# Redesigning a nanobody against a heavy-metal-associated domain

The target is a heavy-metal-associated domain-containing protein from Bacillota.

Target sequence: MTKVYLLKGLDCPNCSAKIEKEVGELDGVTSSTVNLMNQTLTVQAGTSVATSLLDTVTTIVHSHEPDVEVS

Starting nanobody, numbered sequentially along the chain: QVQLVESGGGLVQPGGSLRLSCAASRSIDSLDYIGWYRQAPGKERESVASHVKGYDTEYADSVKGRFTISRDNAKNTVYLQMNSLKPEDTAVYYCTTLGSEDNEVSWGQGTQVTVSS

Folding the sequences together gives this model.
Amino acid sequence: MTKVYLLKGLDCPNCSAKIEKEVGELDGVTSSTVNLMNQTLTVQAGTSVATSLLDTVTTIVHSHEPDVEVS
Amino acid sequence: QVQLVESGGGLVQPGGSLRLSCAASRSIDSLDYIGWYRQAPGKERESVASHVKGYDTEYADSVKGRFTISRDNAKNTVYLQMNSLKPEDTAVYYCTTLGSEDNEVSWGQGTQVTVSS
Repeated sequence: MTKVYLLKGLDCPNCSAKIEKEVGELDGVTSSTVNLMNQTLTVQAGTSVATSLLDTVTTIVHSHEPDVEVS
Repeated sequence: QVQLVESGGGLVQPGGSLRLSCAASRSIDSLDYIGWYRQAPGKERESVASHVKGYDTEYADSVKGRFTISRDNAKNTVYLQMNSLKPEDTAVYYCTTLGSEDNEVSWGQGTQVTVSS
């Protein structure tokens, strides 16, 4: 499955790289890409992802950039 | 709910051009995200182009300079103009937006593009 999150306010390349890496390390995630130009996070995951991915993604994003709005 | 229907695919020789259409069931101005994706046989779906409301369109490196998104708001249609086509562009092409659940993009049937000599 493919999910796209909008990361409004994300403008830090180092933060983006950490977010991309940490989301990509989540169980069941096969790819994770942050695009700073349009402030998106694109996630590809297998069918075994059973938990709310939004909550986990939000926690990861806020651990690096607490003011970013995740939607 | 917005429904998106892809059309315009076909068989074309290398170096040729095609324009794909993505017809929406309601206004495309209300969509925060429009994506073009493709899937070649035996490969994962990959992003080709993405448009987020308020931003410039982003293109995959493999298509940059060759593909262009355009819009006709009066017809509720988004286009993907594909120029200088290569055999590696052969795939089923999808246009997508965010569904109402969990930010998951939804997939239609797509439109087949085949680039072959």

Every structure and outcome here comes from computational prediction, with nothing measured in the lab.

## Round 1: Y55I and L98I

Were the binder to take on Y55I and L98I, the predicted result would be a large loss of binding relative to the starting design, our first reference. The binder's Y55, in CDR2, lies against target N38 and Q39 and hydrogen-bonds to Q39, while its L98, in CDR3, rests on target V4. Isoleucine cannot make that hydrogen bond, and it branches closer to the backbone than leucine. The variant has no reliable pose, so we cannot tell which change matters.

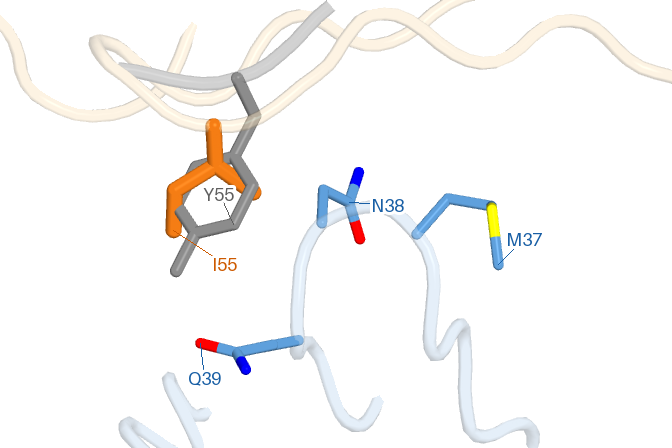
Y55I overlaid on the earlier pose near target M37, N38 and Q39, with the old side chain gray, the new one orange and target residues blue. Each close-up shows one of several predicted models, with close polar atoms joined by dashes; the description keeps to bonds found in a majority of the models.

## Round 2: V52M and D102E

The variant with V52M and D102E shows a steep drop in predicted affinity. In the reference, CDR2's V52 sits against target L6 and N38, and CDR3's D102 makes a backbone hydrogen bond to target K3. Both substitutions lengthen the side chain while keeping its character. Crowding is possible, but the model cannot place this variant with confidence.

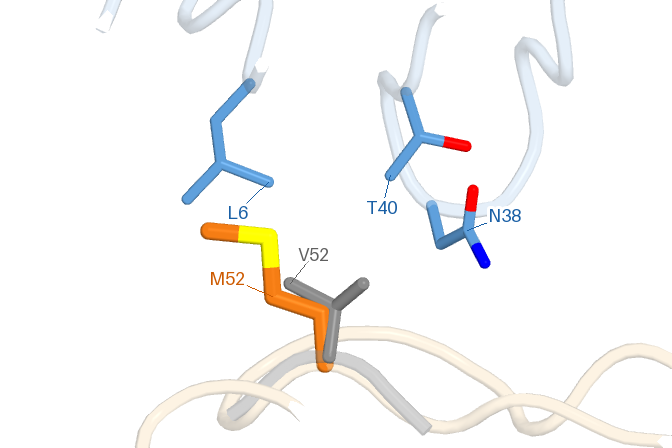
V52M overlaid on the earlier pose, with target L6, N38 and T40.

## Round 3: S50D and D102E

What S50D and D102E produce is weaker predicted binding. The binder's S50, in CDR2, hydrogen-bonds to target N38, and aspartate replaces its small hydroxyl with a charge that may be costly to bury. No dependable pose emerges. D102E is common to this loss and the last, but has not been tested alone.

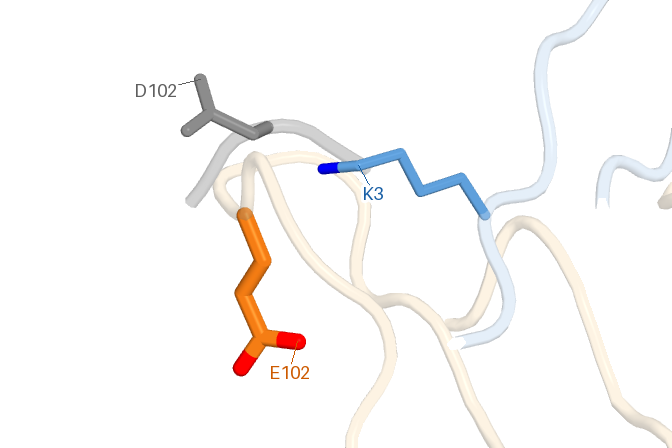
D102E overlaid on the earlier pose beside target K3.

## Round 4: S50R and L98M

Modeling suggests that with S50R and L98M the binder loses affinity for the target. Arginine puts a long, positive side chain where serine meets target N38, and methionine offers target V4 a more flexible partner than leucine. The docking is again uncertain. Neither charge at position 50 has helped, though each came with another substitution.

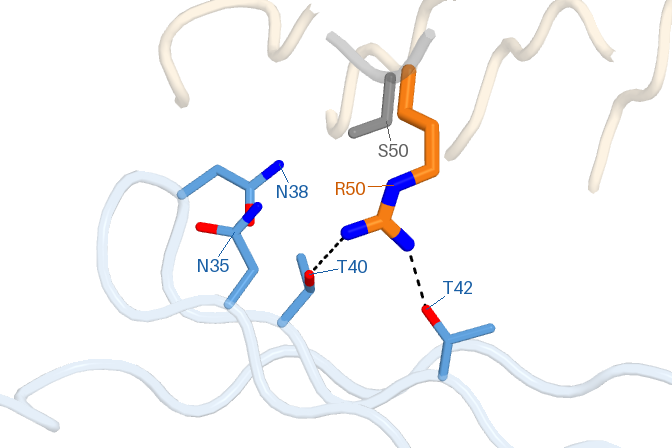
S50R with target N35, N38, T40 and T42.

## Round 5: L98I

Against the target, L98I alone makes for a much worse binder in the prediction. Leucine touches target V4, whereas the isoleucine variant finds no convincing pose. Hydrophobicity is unchanged, so I suspect shape or backbone preference. In this background, L98I is enough to produce a loss like that of round 1.

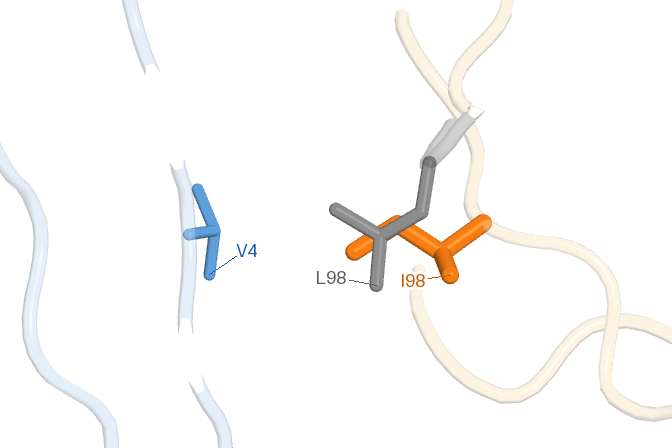
L98I overlaid on the earlier pose next to target V4.

## Round 6: I34V

Were the binder to take on I34V, we would expect a loss of binding. This CDR1 residue has no stable contact with the target, and the variant's placement is unresolved, so contacts offer no explanation. Removing a methyl group might affect the neighboring Y33, which touches target V4.

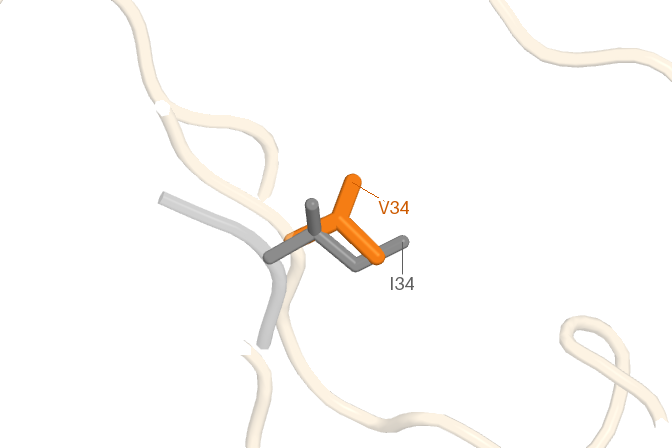
I34V, with no target residue close enough to draw.

## Round 7: V52K and Y55F

For the variant carrying V52K and Y55F, predicted affinity falls sharply. Lysine brings a charge to valine's place beside the hydrophobic target L6, while phenylalanine keeps the ring at 55 but loses the hydroxyl available to target Q39. With no trustworthy pose the two cannot be separated, and the starting design remains the reference.

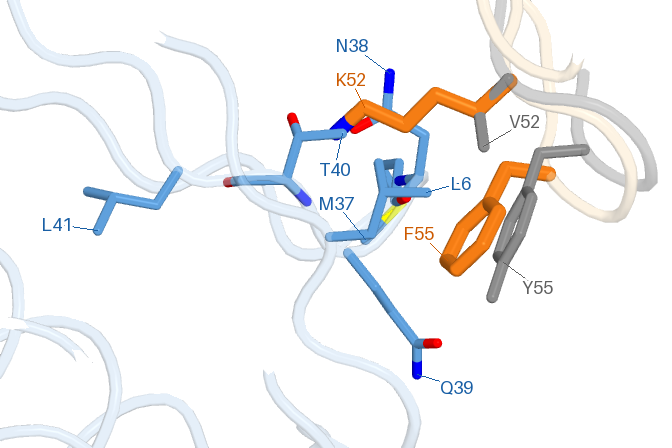
V52K and Y55F overlaid on the earlier pose, with target L6 and M37 through L41.

## Round 8: Y55I, S100V and V105L

What Y55I, S100V and V105L produce together is tighter predicted binding. The binder's I55 still lies against target N38 and Q39 without tyrosine's hydrogen bond, so that bond appears dispensable here. Position 100, in CDR3, makes no lasting contact as either serine or valine.

Further along CDR3, L105 keeps valine's main-chain hydrogen bond and contact with target T2, and now also reaches target V4. More nonpolar cover on that strand is a plausible benefit, although no substitution is isolated. All three carry forward as the new reference.

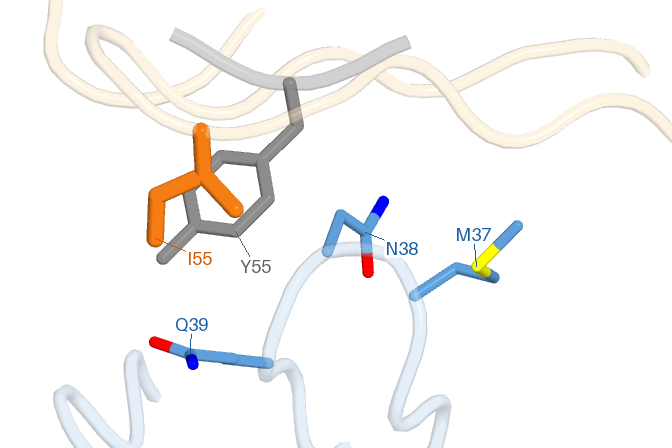
Y55I with target M37, N38 and Q39.

## Round 9: L98F

Modeling suggests that with L98F the binder retains about the same affinity. Where leucine touches only target V4, phenylalanine spans V4 and L6, neighbors on one face of the strand. The ring is accommodated, but its extra contact brings no clear benefit, and the reference keeps L98.

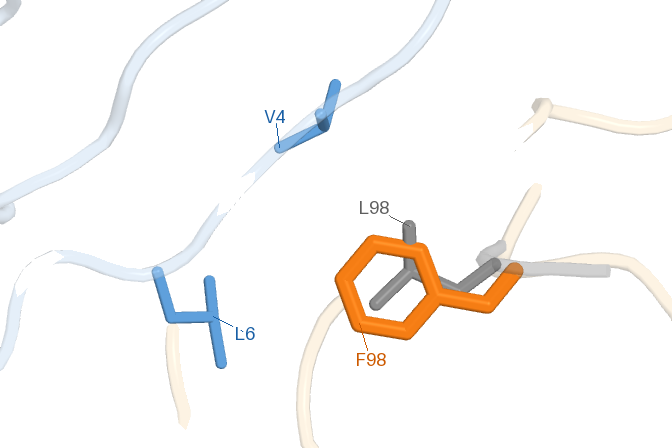
L98F with target V4 and L6.

## Round 10: L98I

Against the target, L98I on the current reference makes for a better binder in the model. Isoleucine extends leucine's contact from target V4 to L6, and the binder's D32, in CDR1, now meets L6 too. Since phenylalanine also reaches both target residues, the advantage may lie in fit or in the D32 contact.

This same substitution was strongly unfavorable in round 5. The backgrounds differ only by round 8's substitutions, so its predicted effect depends on one or more of them. I98 joins the reference.

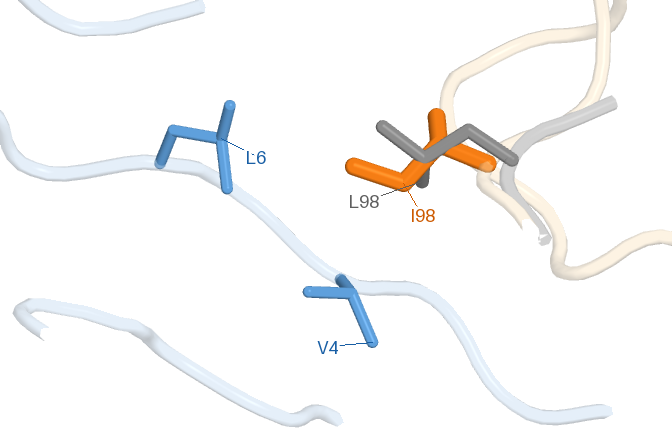
L98I with target V4 and L6.

## Round 11: K53R

Were the binder to take on K53R, predicted binding would be essentially unchanged. Neither lysine nor arginine at this CDR2 position engages the target consistently, and the charge is conserved. The binder's E58 picks up a contact with target M37, to no evident advantage. The reference keeps K53.

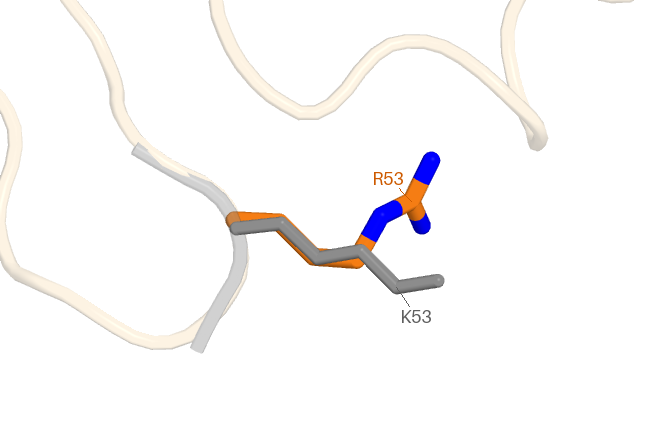
K53R, with no target residue close enough to draw.

## Round 12: S50T and V52Q

The S50T and V52Q variant suffers a large loss of predicted affinity. Threonine keeps a hydroxyl but adds a methyl where serine bonds to target N38, and glutamine is longer and more polar than the valine against target L6 and N38. The model settles on no clear pose. Every replacement at 50 or 52 has accompanied a loss, hinting at limited room, though none was made alone.

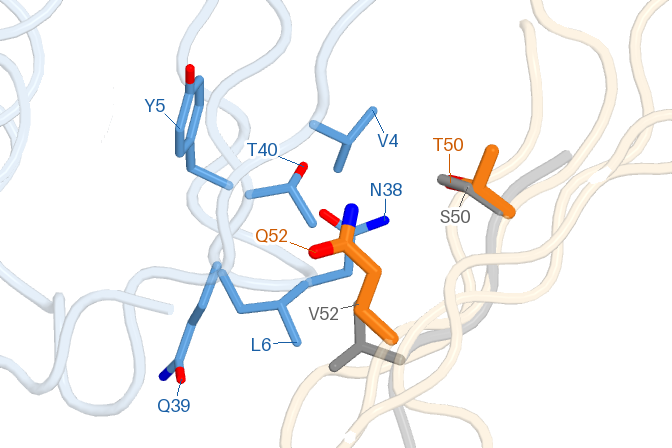
V52Q and S50T overlaid on the earlier pose, with target V4 through L6 and N38 through T40.

## Round 13: N103D

What N103D produces is much weaker predicted binding. In the reference, CDR3's N103 pairs main chain to main chain with target V4, hydrogen-bonds to the backbones of V4 and S71, and rests against Y5. Aspartate instead forms a salt bridge with target K3, hydrogen-bonds to Y5 and the L53 backbone, and touches K3, Y5 and S52. The binder's E58 also gains contact with target M37.

That sounds attractive, but the bonds to V4 and S71 are gone, as is the backbone bond from binder D102 to target K3. Aspartate lacks asparagine's amide donor, and its charge may draw the loop out of register. The new salt bridge apparently cannot replace the strand pairing, so N103 stays.

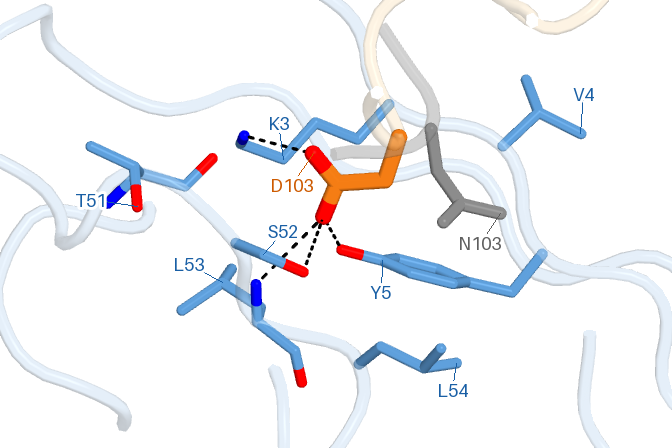
N103D with target K3 through Y5 and T51 through L54.

## Round 14: L105Y

Modeling suggests that with L105Y the binder loses much of its affinity. Leucine covers target T2 and V4 while its main chain bonds to T2; with tyrosine, the complex has no well-defined arrangement. Valine and leucine both sit here, so the rigid, larger ring may be too much for the strand pairing. L105 stays.

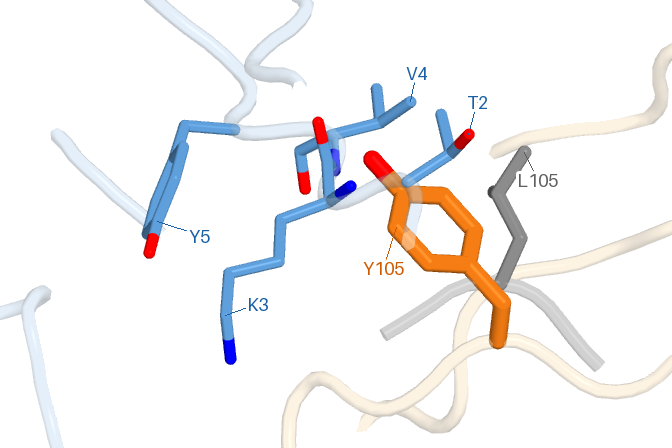
L105Y overlaid on the earlier pose, with target T2 through Y5.

## Round 15: I34V and T57P

Against the target, I34V with T57P makes for a better predicted binder. Neither position holds a contact with the target before or after. Nearby, the binder's E58 gains contacts with target M37 and N38, while its V52 lets go of N38.

Proline restricts the backbone and may reposition CDR2. However, I34V was unfavorable alone in an earlier background, and round 10 shows how much background matters, so I would not credit either substitution separately. Both enter the reference.

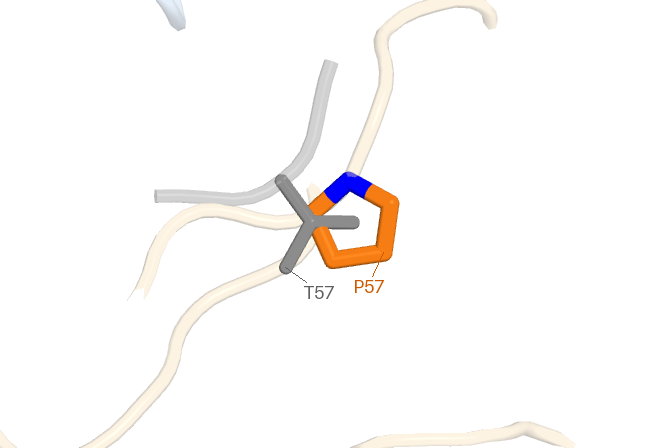
T57P, with no target residue close enough to draw.

## Round 16: Y33M, D102Q and N103W

Were the binder to take on Y33M, D102Q and N103W, the expected result would be a severe loss of binding. Methionine removes the binder's ring from target V4. In this reference, D102 forms a salt bridge and backbone hydrogen bond with target K3 and also bonds to S52 and the L53 backbone; neutral glutamine cannot keep the salt bridge. Tryptophan replaces N103's compact amide with a bulky ring beside the paired backbones. Any of these could hurt, and the pose is too uncertain to say which. None is kept.

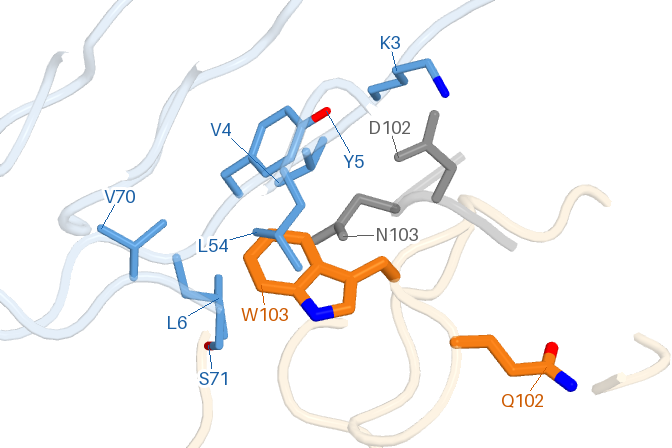
N103W and D102Q overlaid on the earlier pose, with target K3 through L6, L54, V70 and S71.

## The final design

The best design is the round 15 reference, carrying I34V, Y55I, T57P, L98I, S100V and V105L. It is predicted to bind far better than the start, with moderate confidence in the modeled interface.

Final sequence: QVQLVESGGGLVQPGGSLRLSCAASRSIDSLDYVGWYRQAPGKERESVASHVKGIDPEYADSVKGRFTISRDNAKNTVYLQMNSLKPEDTAVYYCTTIGVEDNELSWGQGTQVTVSS

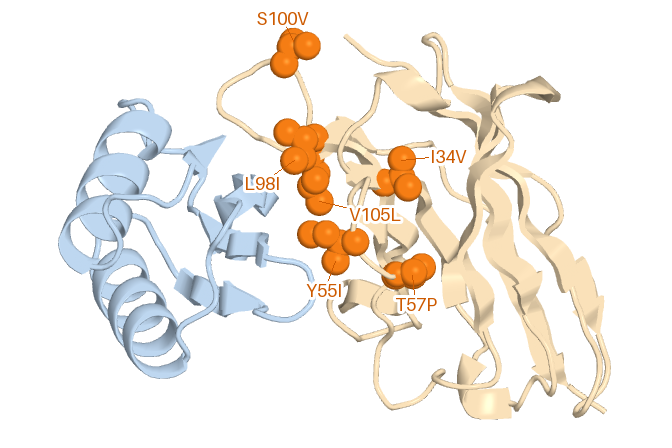
The final complex, with the target pale blue, the binder pale orange and side chains that differ from the start as orange spheres.

## What this target wants from a binder

The predictions favor a CDR3 that pairs with the target's first strand, through the main chains of binder N103 and L105 with target V4 and T2. They favor asparagine at 103, which also reaches the target's S71 backbone. Beside it, the acidic D102 complements target K3, and E104 rests against target M1.

Target V4 and L6 suit hydrophobic cover from binder Y33, V52, I98 and L105, with D32 alongside. Medium aliphatic side chains do best at 98 and 105, though isoleucine at 98 helps only in the later background. Around target M37, N38 and Q39, the favored design keeps a small hydrogen-bonding serine at 50, with I55 and E58 lying against the surface.

The predictions argue against aspartate at 103 and tyrosine at 105 and, less certainly, against larger or charged residues at 50 and 52. They favor preserving the backbone pairing over adding contacts at its expense, and retesting a substitution when the rest of the binder has changed.